# A nanobody against a Bacteroidota transcriptional regulator

The target is a transcriptional regulator from unclassified Bacteroidota, possibly a single domain of it: MEDTQQEVEFSGPYESAFDVLEDPDRTANLKVRSKLMRRLDDYLREEGLTQEEAADRLNVPQSRISFLVNGKISKFTIDYLLNMCTRAGIEVDVTFRGSRAADPPQ

The starting nanobody, numbered sequentially along its chain like the target: EVQLVESGGGLVQAGGSLGLSCSASGLIVSRNANGWYRQAPGKQREFVARIAEKGKTKYADTVKGRFTISRDNAKNTVYLQMNSLKPEDTAVYYCSSNYRASTPYWGQGTLVTVSS

Predicted starting complex, target first:
Amino acid sequence: MEDTQQEVEFSGPYESAFDVLEDPDRTANLKVRSKLMRRLDDYLREEGLTQEEAADRLNVPQSRISFLVNGKISKFTIDYLLNMCTRAGIEVDVTFRGSRAADPPQ
Amino acid sequence: EVQLVESGGGLVQAGGSLGLSCSASGLIVSRNANGWYRQAPGKQREFVARIAEKGKTKYADTVKGRFTISRDNAKNTVYLQMNSLKPEDTAVYYCSSNYRASTPYWGQGTLVTVSS
Repeated sequence: MEDTQQEVEFSGPYESAFDVLEDPDRTANLKVRSKLMRRLDDYLREEGLTQEEAADRLNVPQSRISFLVNGKISKFTIDYLLNMCTRAGIEVDVTFRGSRAADPPQ
Repeated sequence: EVQLVESGGGLVQAGGSLGLSCSASGLIVSRNANGWYRQAPGKQREFVARIAEKGKTKYADTVKGRFTISRDNAKNTVYLQMNSLKPEDTAVYYCSSNYRASTPYWGQGTLVTVSS
């Protein structure tokens, strides 16, 4: 659910059967960027800032706020988004899931 | 298409109270962040108060404890209650509304004059 629309938006037309296989590394990167962007968007909505006020608060150009609000994921790196989170006072924690093995025994 | 119309400005004595209203059409105030800004003669427009989409409020330090922002979603209207008014509060007051962190829509402004 969380990445469905953005994955569809970033999946362009395929030219051959070999192009159908998505790059796992790029997919993992996109998922992280999507989560950070959603958290930052929630922060901005919670604060109620205008575009200019948000840009000042996060020390980024106003165009970056526009890209964020409009979901332009290709305009951001994970590093860029993490810096924005820090400036917003958002603490980012990383947790890991286990392997793709079957459900663990209880 | 979008219109924000302020009302309630006027002349009031120092220590008095005044309520401003901002009626919106062409947008839904409950889905937006809504704010009040003011501009005194010869000065830059300054932030006064805002209420975020989810209801969090923020005030400029100069008005904190004296001014209250609120909204009535059924009337699609944003309010600014101003108490304990000072001559320094004399300004044209503008309401604003923005969807997410977009560039805001602005009202035409309403003049508040606080006399000694």

All structures and outcomes here are computed predictions, not measurements.

## CDR2 and CDR3 along the target's helix and loop

Trial 1 makes the edits Ile28→Asp and Lys58→His, and predicted binding improves. In CDR2, Lys58 had no stable contact, whereas His58 hydrogen-bonds to the backbone of target Glu46 and Glu47 and rests against Glu47. The binder's Arg50 loses its salt bridge to that glutamate. Position 28, in CDR1, makes no lasting contact in either form, so the histidine is the likelier contributor, although the pairing leaves this unproven. Both edits are carried forward.

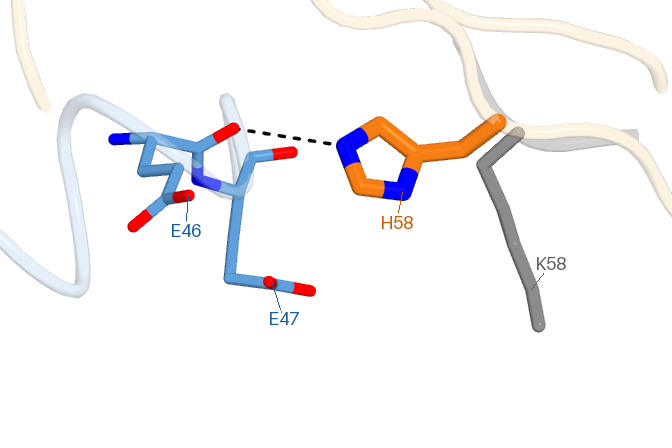
Lys58→His beside target Glu46 and Glu47, with the old side chain gray, the new one orange and target residues blue. Dashes in these pictures mark polar contacts in a single prediction; the discussion ignores those that don't recur across predictions.

Trial 2 combines Arg50→Tyr with Ala101→Gly and ranks far below the best design so far. No reliable pose emerges, so only the old contacts can guide us. Arg50, in CDR2, hydrogen-bonded to the backbone of target Glu47, lay against Gly48 and Leu49, and formed a salt bridge with target Glu53. Ala101, in CDR3, touched target Leu44. Tyrosine lacks the charge and glycine the methyl group, and either loss could matter.

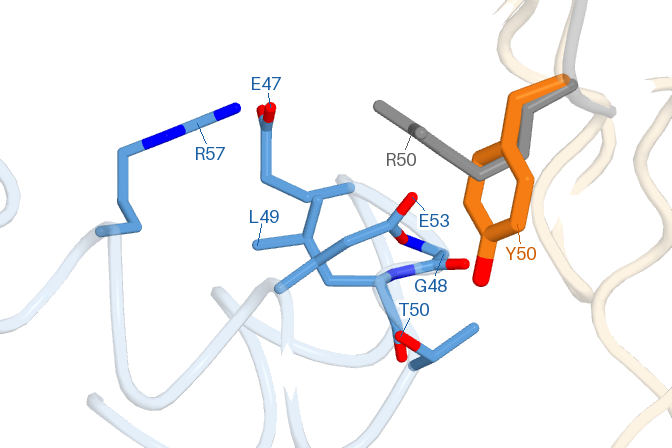
Arg50→Tyr laid onto the earlier design's pose, with target Glu47, Gly48, Leu49, Thr50, Glu53 and Arg57.

With Arg100→Lys and Ala101→Leu in trial 3, computed binding drops sharply, and the complex again has no dependable pose. The binder's Arg100 formed a salt bridge with target Asp41, hydrogen-bonded to the backbone of Val69 and leaned on the similarly charged Arg45. Lysine keeps the charge but lacks arginine's flat, branched array of hydrogen-bond donors. Leucine, meanwhile, may be too bulky beside target Leu44.

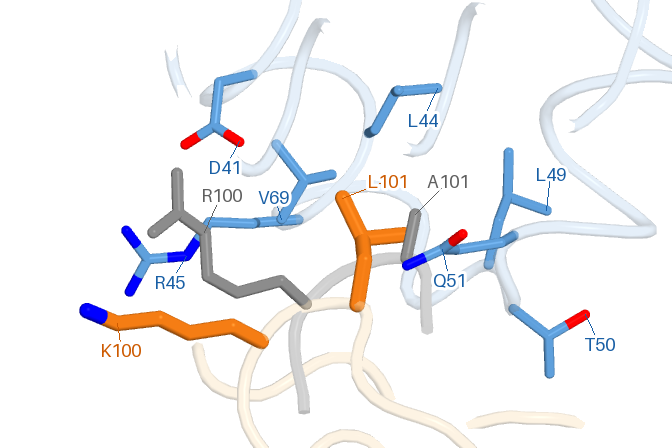
Arg100→Lys and Ala101→Leu near target Asp41, Leu44, Arg45 and Val69.

Trial 4, Thr57→Ile with Asn98→His, is favored by the calculation. In CDR3, Asn98 hydrogen-bonded to the backbone of target Leu49 and touched Thr50. His98 keeps these contacts, adds a hydrogen bond to the Gly48 backbone and also packs against Leu49. A polar ring plausibly suits this loop because it offers both bonding and a flat surface. Binder position 57 has no steady contact before or after.

Elsewhere, binder Tyr99 gains a hydrogen bond to target Arg45 and binder Glu53 settles against that arginine, while His58 loses its bond to target Glu46. Both edits join the best design so far.

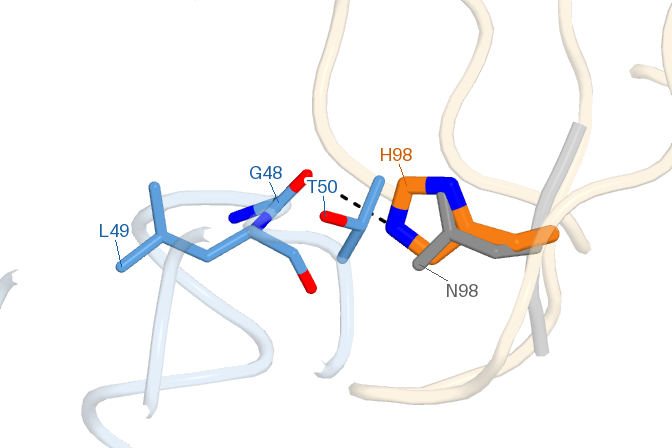
Asn98→His against target Gly48, Leu49 and Thr50.

## CDR3 near target Asp41 and Arg45

In trial 5, Arg100→Gly and Thr103→Asn greatly reduce predicted binding. Without a side chain, Gly100 only grazes the target, giving up the salt bridge to Asp41, the bond to Val69 and the packing on Arg45 and Val69. Asn103, like the threonine, hardly reaches the surface. The backbone bond to target Gln51 also shifts from binder Ser102 to Ala101. The emptied space at position 100 seems the main cost.

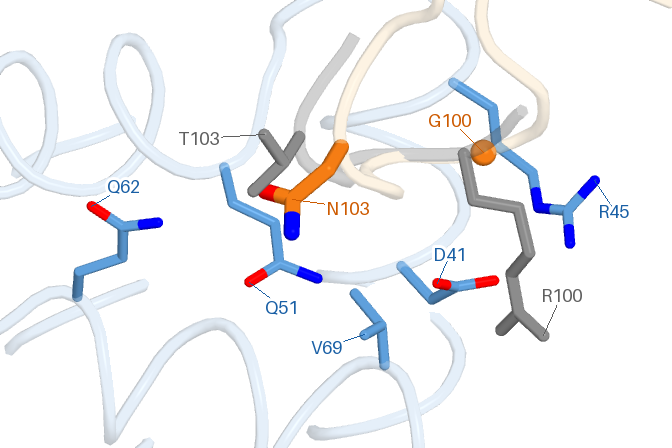
Arg100→Gly and Thr103→Asn with target Asp41, Arg45, Gln51, Gln62 and Val69.

Lys56→Gly and Arg100→Phe, in trial 6, are strongly disfavored by the calculation. Phe100 lies against target Asp41, Arg45 and Val69, but its ring cannot replace arginine's polar bonds. In CDR2, Gly56 gives up lysine's salt bridge to target Glu47. Binder His58 and Tyr99 lose hydrogen bonds and Ala101 leaves target Leu44, though Arg50 regains its salt bridge to target Glu53 and Ala101 bonds to Gln51. Filling position 100 may not suffice without a partner for Asp41, but the second edit clouds that reading.

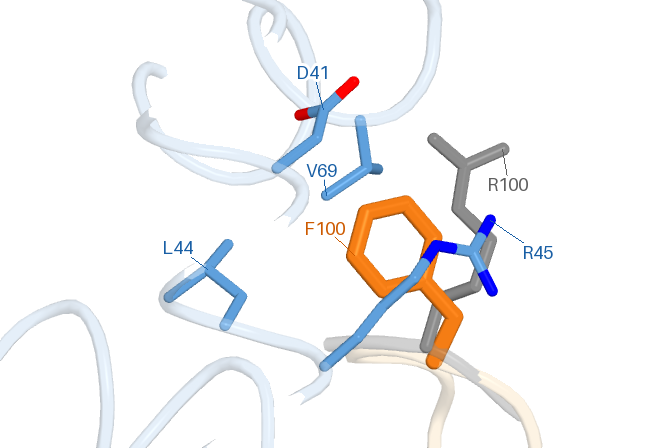
Arg100→Phe among target Asp41, Leu44, Arg45 and Val69.

## CDR2 near target Glu47 and Gly48

Trial 7 pairs Arg50→Gln with Thr103→Lys, and computed binding goes far down. The variant cannot be placed with confidence. Binder Arg50 had bonded to the backbone of target Glu47 and covered Gly48, while Thr103 only brushed Gln51. Glutamine can donate hydrogen bonds but is shorter and neutral, so it may fail to reach. The new lysine could also contribute.

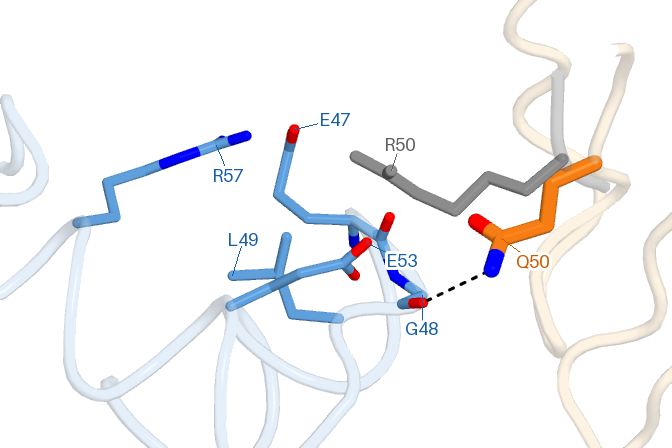
Arg50→Gln near target Glu47, Gly48, Leu49, Glu53 and Arg57.

Trial 8 brings Arg50→Asp and Pro104→Thr, and the design ranks much lower, with no trustworthy pose. Binder Arg50 sits near target Arg57, so reversing its charge might look helpful. Yet aspartate is short, cannot donate the bond to the Glu47 backbone, and would bring negative charge toward target Glu47 and Glu53. The other edit removes a CDR3 proline that rested on target Thr50.

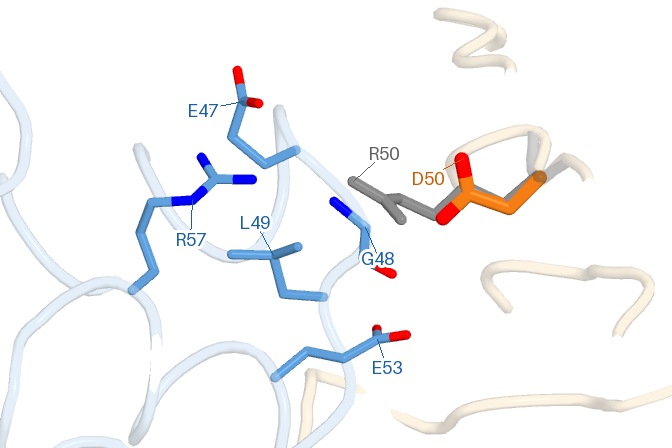
Arg50→Asp laid onto the earlier design's pose, with target Glu47, Gly48, Leu49, Glu53 and Arg57.

## The middle of CDR3

Predicted binding goes up in trial 9, with Tyr99→Lys and Arg100→His. His100 hydrogen-bonds to target Asp41 and nestles against Asp41, Leu44, Arg45 and Val69. Arginine's salt bridge and bond to Val69 disappear, but so does its like-charge clash with Arg45. Histidine, usually neutral, may offer both the packing of a ring and the polar bond that phenylalanine lacked.

Lys99 loses tyrosine's bond to target Arg45 and makes no steady contact. In the binder's CDR2, Lys56 trades its Glu47 salt bridge for packing on Glu46, His58 regains its Glu46 bond, and Glu53 stops packing on Arg45. Binder His98 loses its bond to Leu49. Both edits are kept in the best design so far.

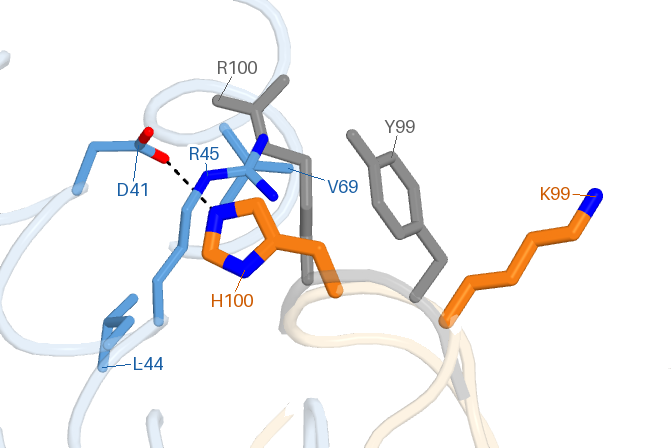
Tyr99→Lys and Arg100→His with target Asp41, Leu44, Arg45 and Val69.

Trial 10 makes His100→Arg and Ser102→Gly, which the calculation heavily disfavors. Arg100 recovers its salt bridge to target Asp41 and its bond to Val69, but loses touch with Leu44 and again sits near the positive Arg45. Gly102 preserves the backbone bond to target Gln51, though it may loosen the loop. Binder Lys56 returns to its salt bridge with Glu47, and binder Glu53 and Lys54 pack on Arg45. Extra salt bridges, then, do not guarantee a higher rank.

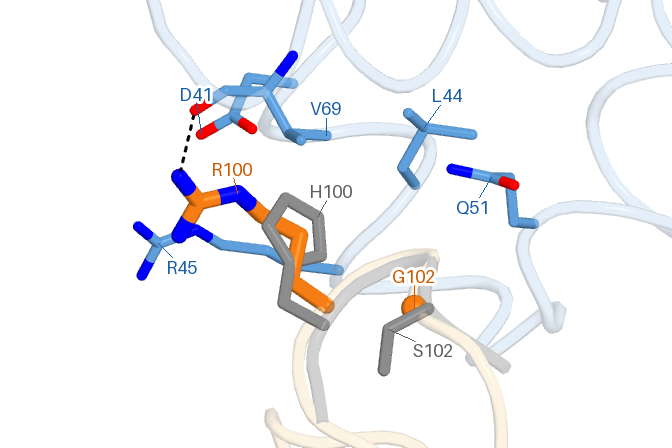
His100→Arg and Ser102→Gly with target Asp41, Leu44, Arg45, Gln51 and Val69.

## CDR2 and the flanks of CDR3

Lys56→Arg and Thr103→Ser leave predicted binding essentially unchanged in trial 11. Arg56 lies against target Glu46 just as lysine did, and Ser103 skims target Gln51 as threonine did. Both swaps conserve chemistry and contacts, which fits the outcome. Neither is carried forward.

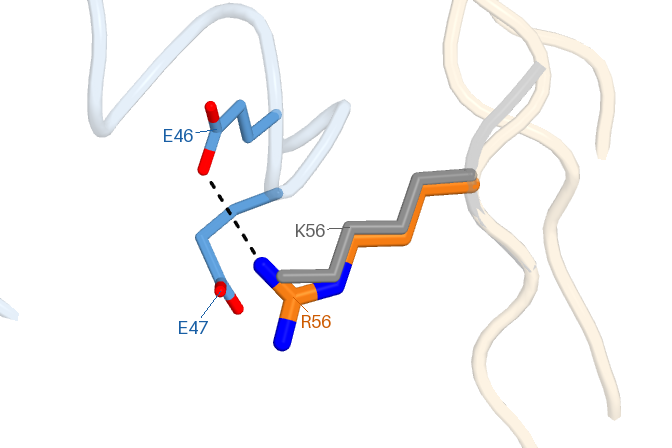
Lys56→Arg beside target Glu46 and Glu47.

In trial 12, Arg50→Asn and Ala52→Phe rank far lower and yield no convincing pose. Asparagine is probably too short to reproduce arginine's backbone bond and packing at target Glu47 and Gly48. Binder Ala52 sat just off the target stretch from Arg45 to Gly48. A phenyl ring there could crowd the surface, but its effect cannot be separated from the loss of arginine.

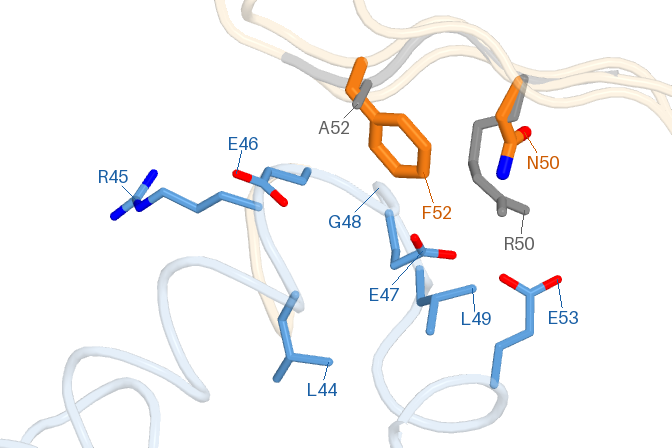
Arg50→Asn and Ala52→Phe laid onto the earlier design's pose, with the target stretch from Leu44 to Leu49 and Glu53.

Trial 13, Lys54→Gln with Pro104→Val, cuts computed binding substantially. The edited residues' own contacts do not explain this: binder position 54 has no steady partner either way, and Val104 still meets target Thr50. However, binder Ser102 loses its backbone bond to Gln51 and His98 comes away from Leu49, while Ala101 gains contact with Val69. Proline restricts the backbone, so it may hold CDR3 in the shape these contacts require.

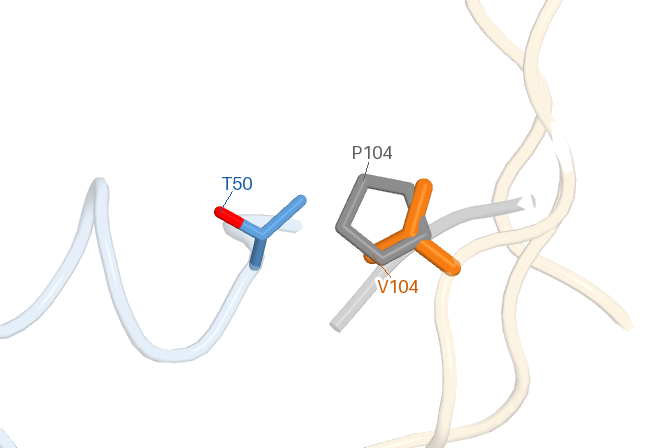
Pro104→Val against target Thr50.

Glu53→Gly and His98→Phe, the edits of trial 14, send predicted binding steeply down. The binder's Glu53, in CDR2, formed a salt bridge with target Arg45, which glycine scarcely contacts, although binder Lys54 now leans on it. Phe98 covers target Gly48, Leu49 and Thr50 but cannot hydrogen-bond to the Gly48 backbone. Each edit removes a polar interaction, and either could account for the decline.

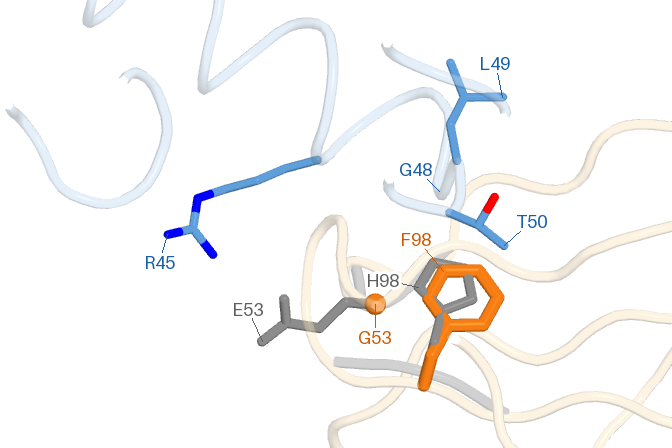
Glu53→Gly and His98→Phe with target Arg45, Gly48, Leu49 and Thr50.

Trial 15 tests Arg50→Leu with Ala101→Tyr and is strongly disfavored, with no well-defined pose. Leucine has neither the charge nor the hydrogen-bond donors that arginine presented to target Glu47. Binder Ala101 lay lightly against target Leu44, Leu49, Thr50, Gln51, Ile65 and Val69. So many close neighbors suggest little room for tyrosine.

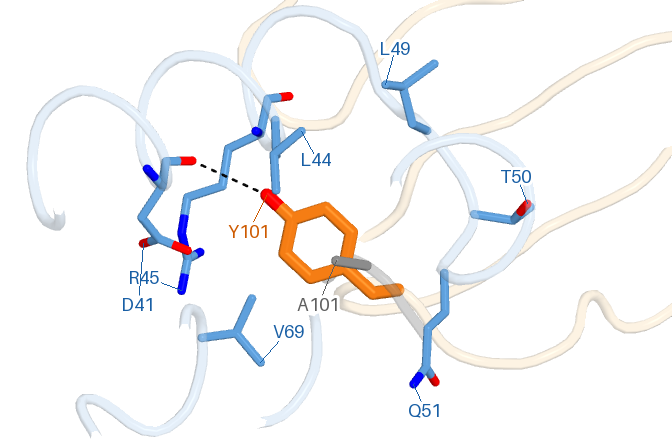
Ala101→Tyr near target Leu44, Leu49, Thr50, Gln51 and Val69.

Computed binding falls a long way in trial 16, with Arg50→Tyr and Ala52→Thr. Again the pose is unresolved. Arginine's hold on target Glu47 and Gly48 is given up, and threonine adds a branch where binder Ala52 nearly met the surface. Tyr50 has now fared poorly with different companion edits, which points toward the loss of arginine as a shared cause.

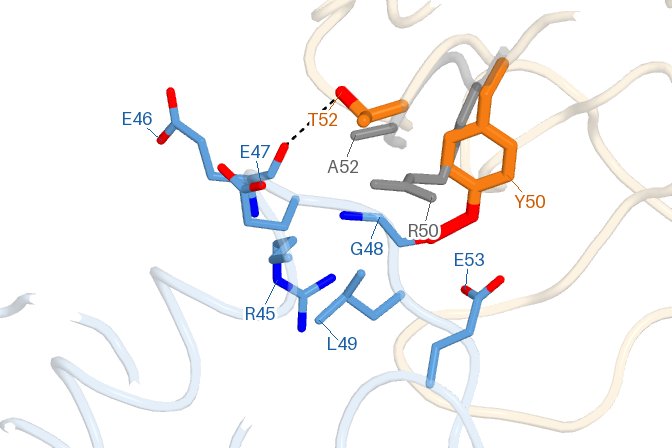
Arg50→Tyr and Ala52→Thr laid onto the earlier design's pose, with the target stretch from Arg45 to Leu49 and Glu53.

Trial 17 combines Lys54→Asn with His100→Arg and ranks much lower than the best design so far. Asn54 only skirts target Arg45 and Glu46. As in trial 10, Arg100 pairs with target Asp41 and bonds to Val69, but forfeits Leu44 and brings like charge near Arg45. The repeated result suggests that histidine suits this site better, although neither trial changes it alone.

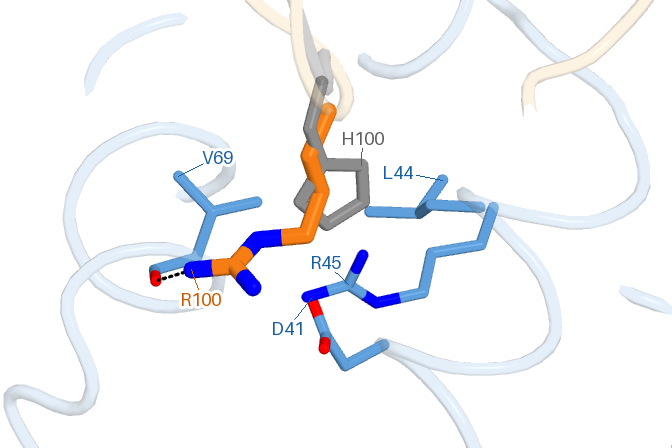
His100→Arg among target Asp41, Leu44, Arg45 and Val69.

## The whole interface

The overall best is the design from trial 9, carrying Ile28→Asp, Thr57→Ile, Lys58→His, Asn98→His, Tyr99→Lys and Arg100→His. It ranks far above the start, and its interface is predicted with confidence.

Its sequence is: EVQLVESGGGLVQAGGSLGLSCSASGLDVSRNANGWYRQAPGKQREFVARIAEKGKIHYADTVKGRFTISRDNAKNTVYLQMNSLKPEDTAVYYCSSHKHASTPYWGQGTLVTVSS

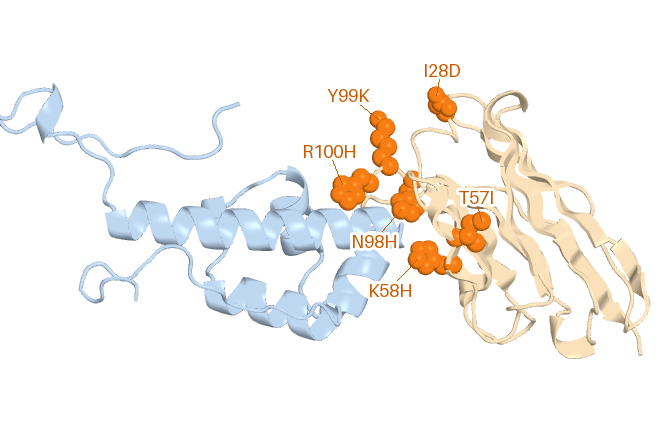
The final complex, with the target pale blue, the binder pale orange and side chains that differ from the start as orange spheres.

The predictions favor a binder that grips the target's helix from Asp41 to Glu47 and the loop beyond it, combining hydrogen bonds with close packing. Histidine does this at binder position 58 against Glu46 and Glu47, at 98 against Gly48 to Thr50, and at 100 between Asp41, Leu44, Arg45 and Val69.

Around these, the calculation favors keeping the binder's long, positive Arg50 at target Glu47 and Gly48, its acidic Glu53 opposite target Arg45, and its rigid Pro104 on target Thr50, with Ser102 bonding backbone to backbone with Gln51. Binder Ala33 on target Gly48 and framework Tyr37 on target Glu53 also persist, though neither is tested. Binder position 56 tolerates lysine or arginine, and 103 threonine or serine.

Since edits always come in pairs, the cautions are inferences. The predictions argue against replacing Arg50, putting a nonpolar ring at 98 or 100, and emptying position 100 or placing positive charge there beside target Arg45. Larger residues at binder positions 52 and 101 also look risky, although they appear only alongside other suspect edits.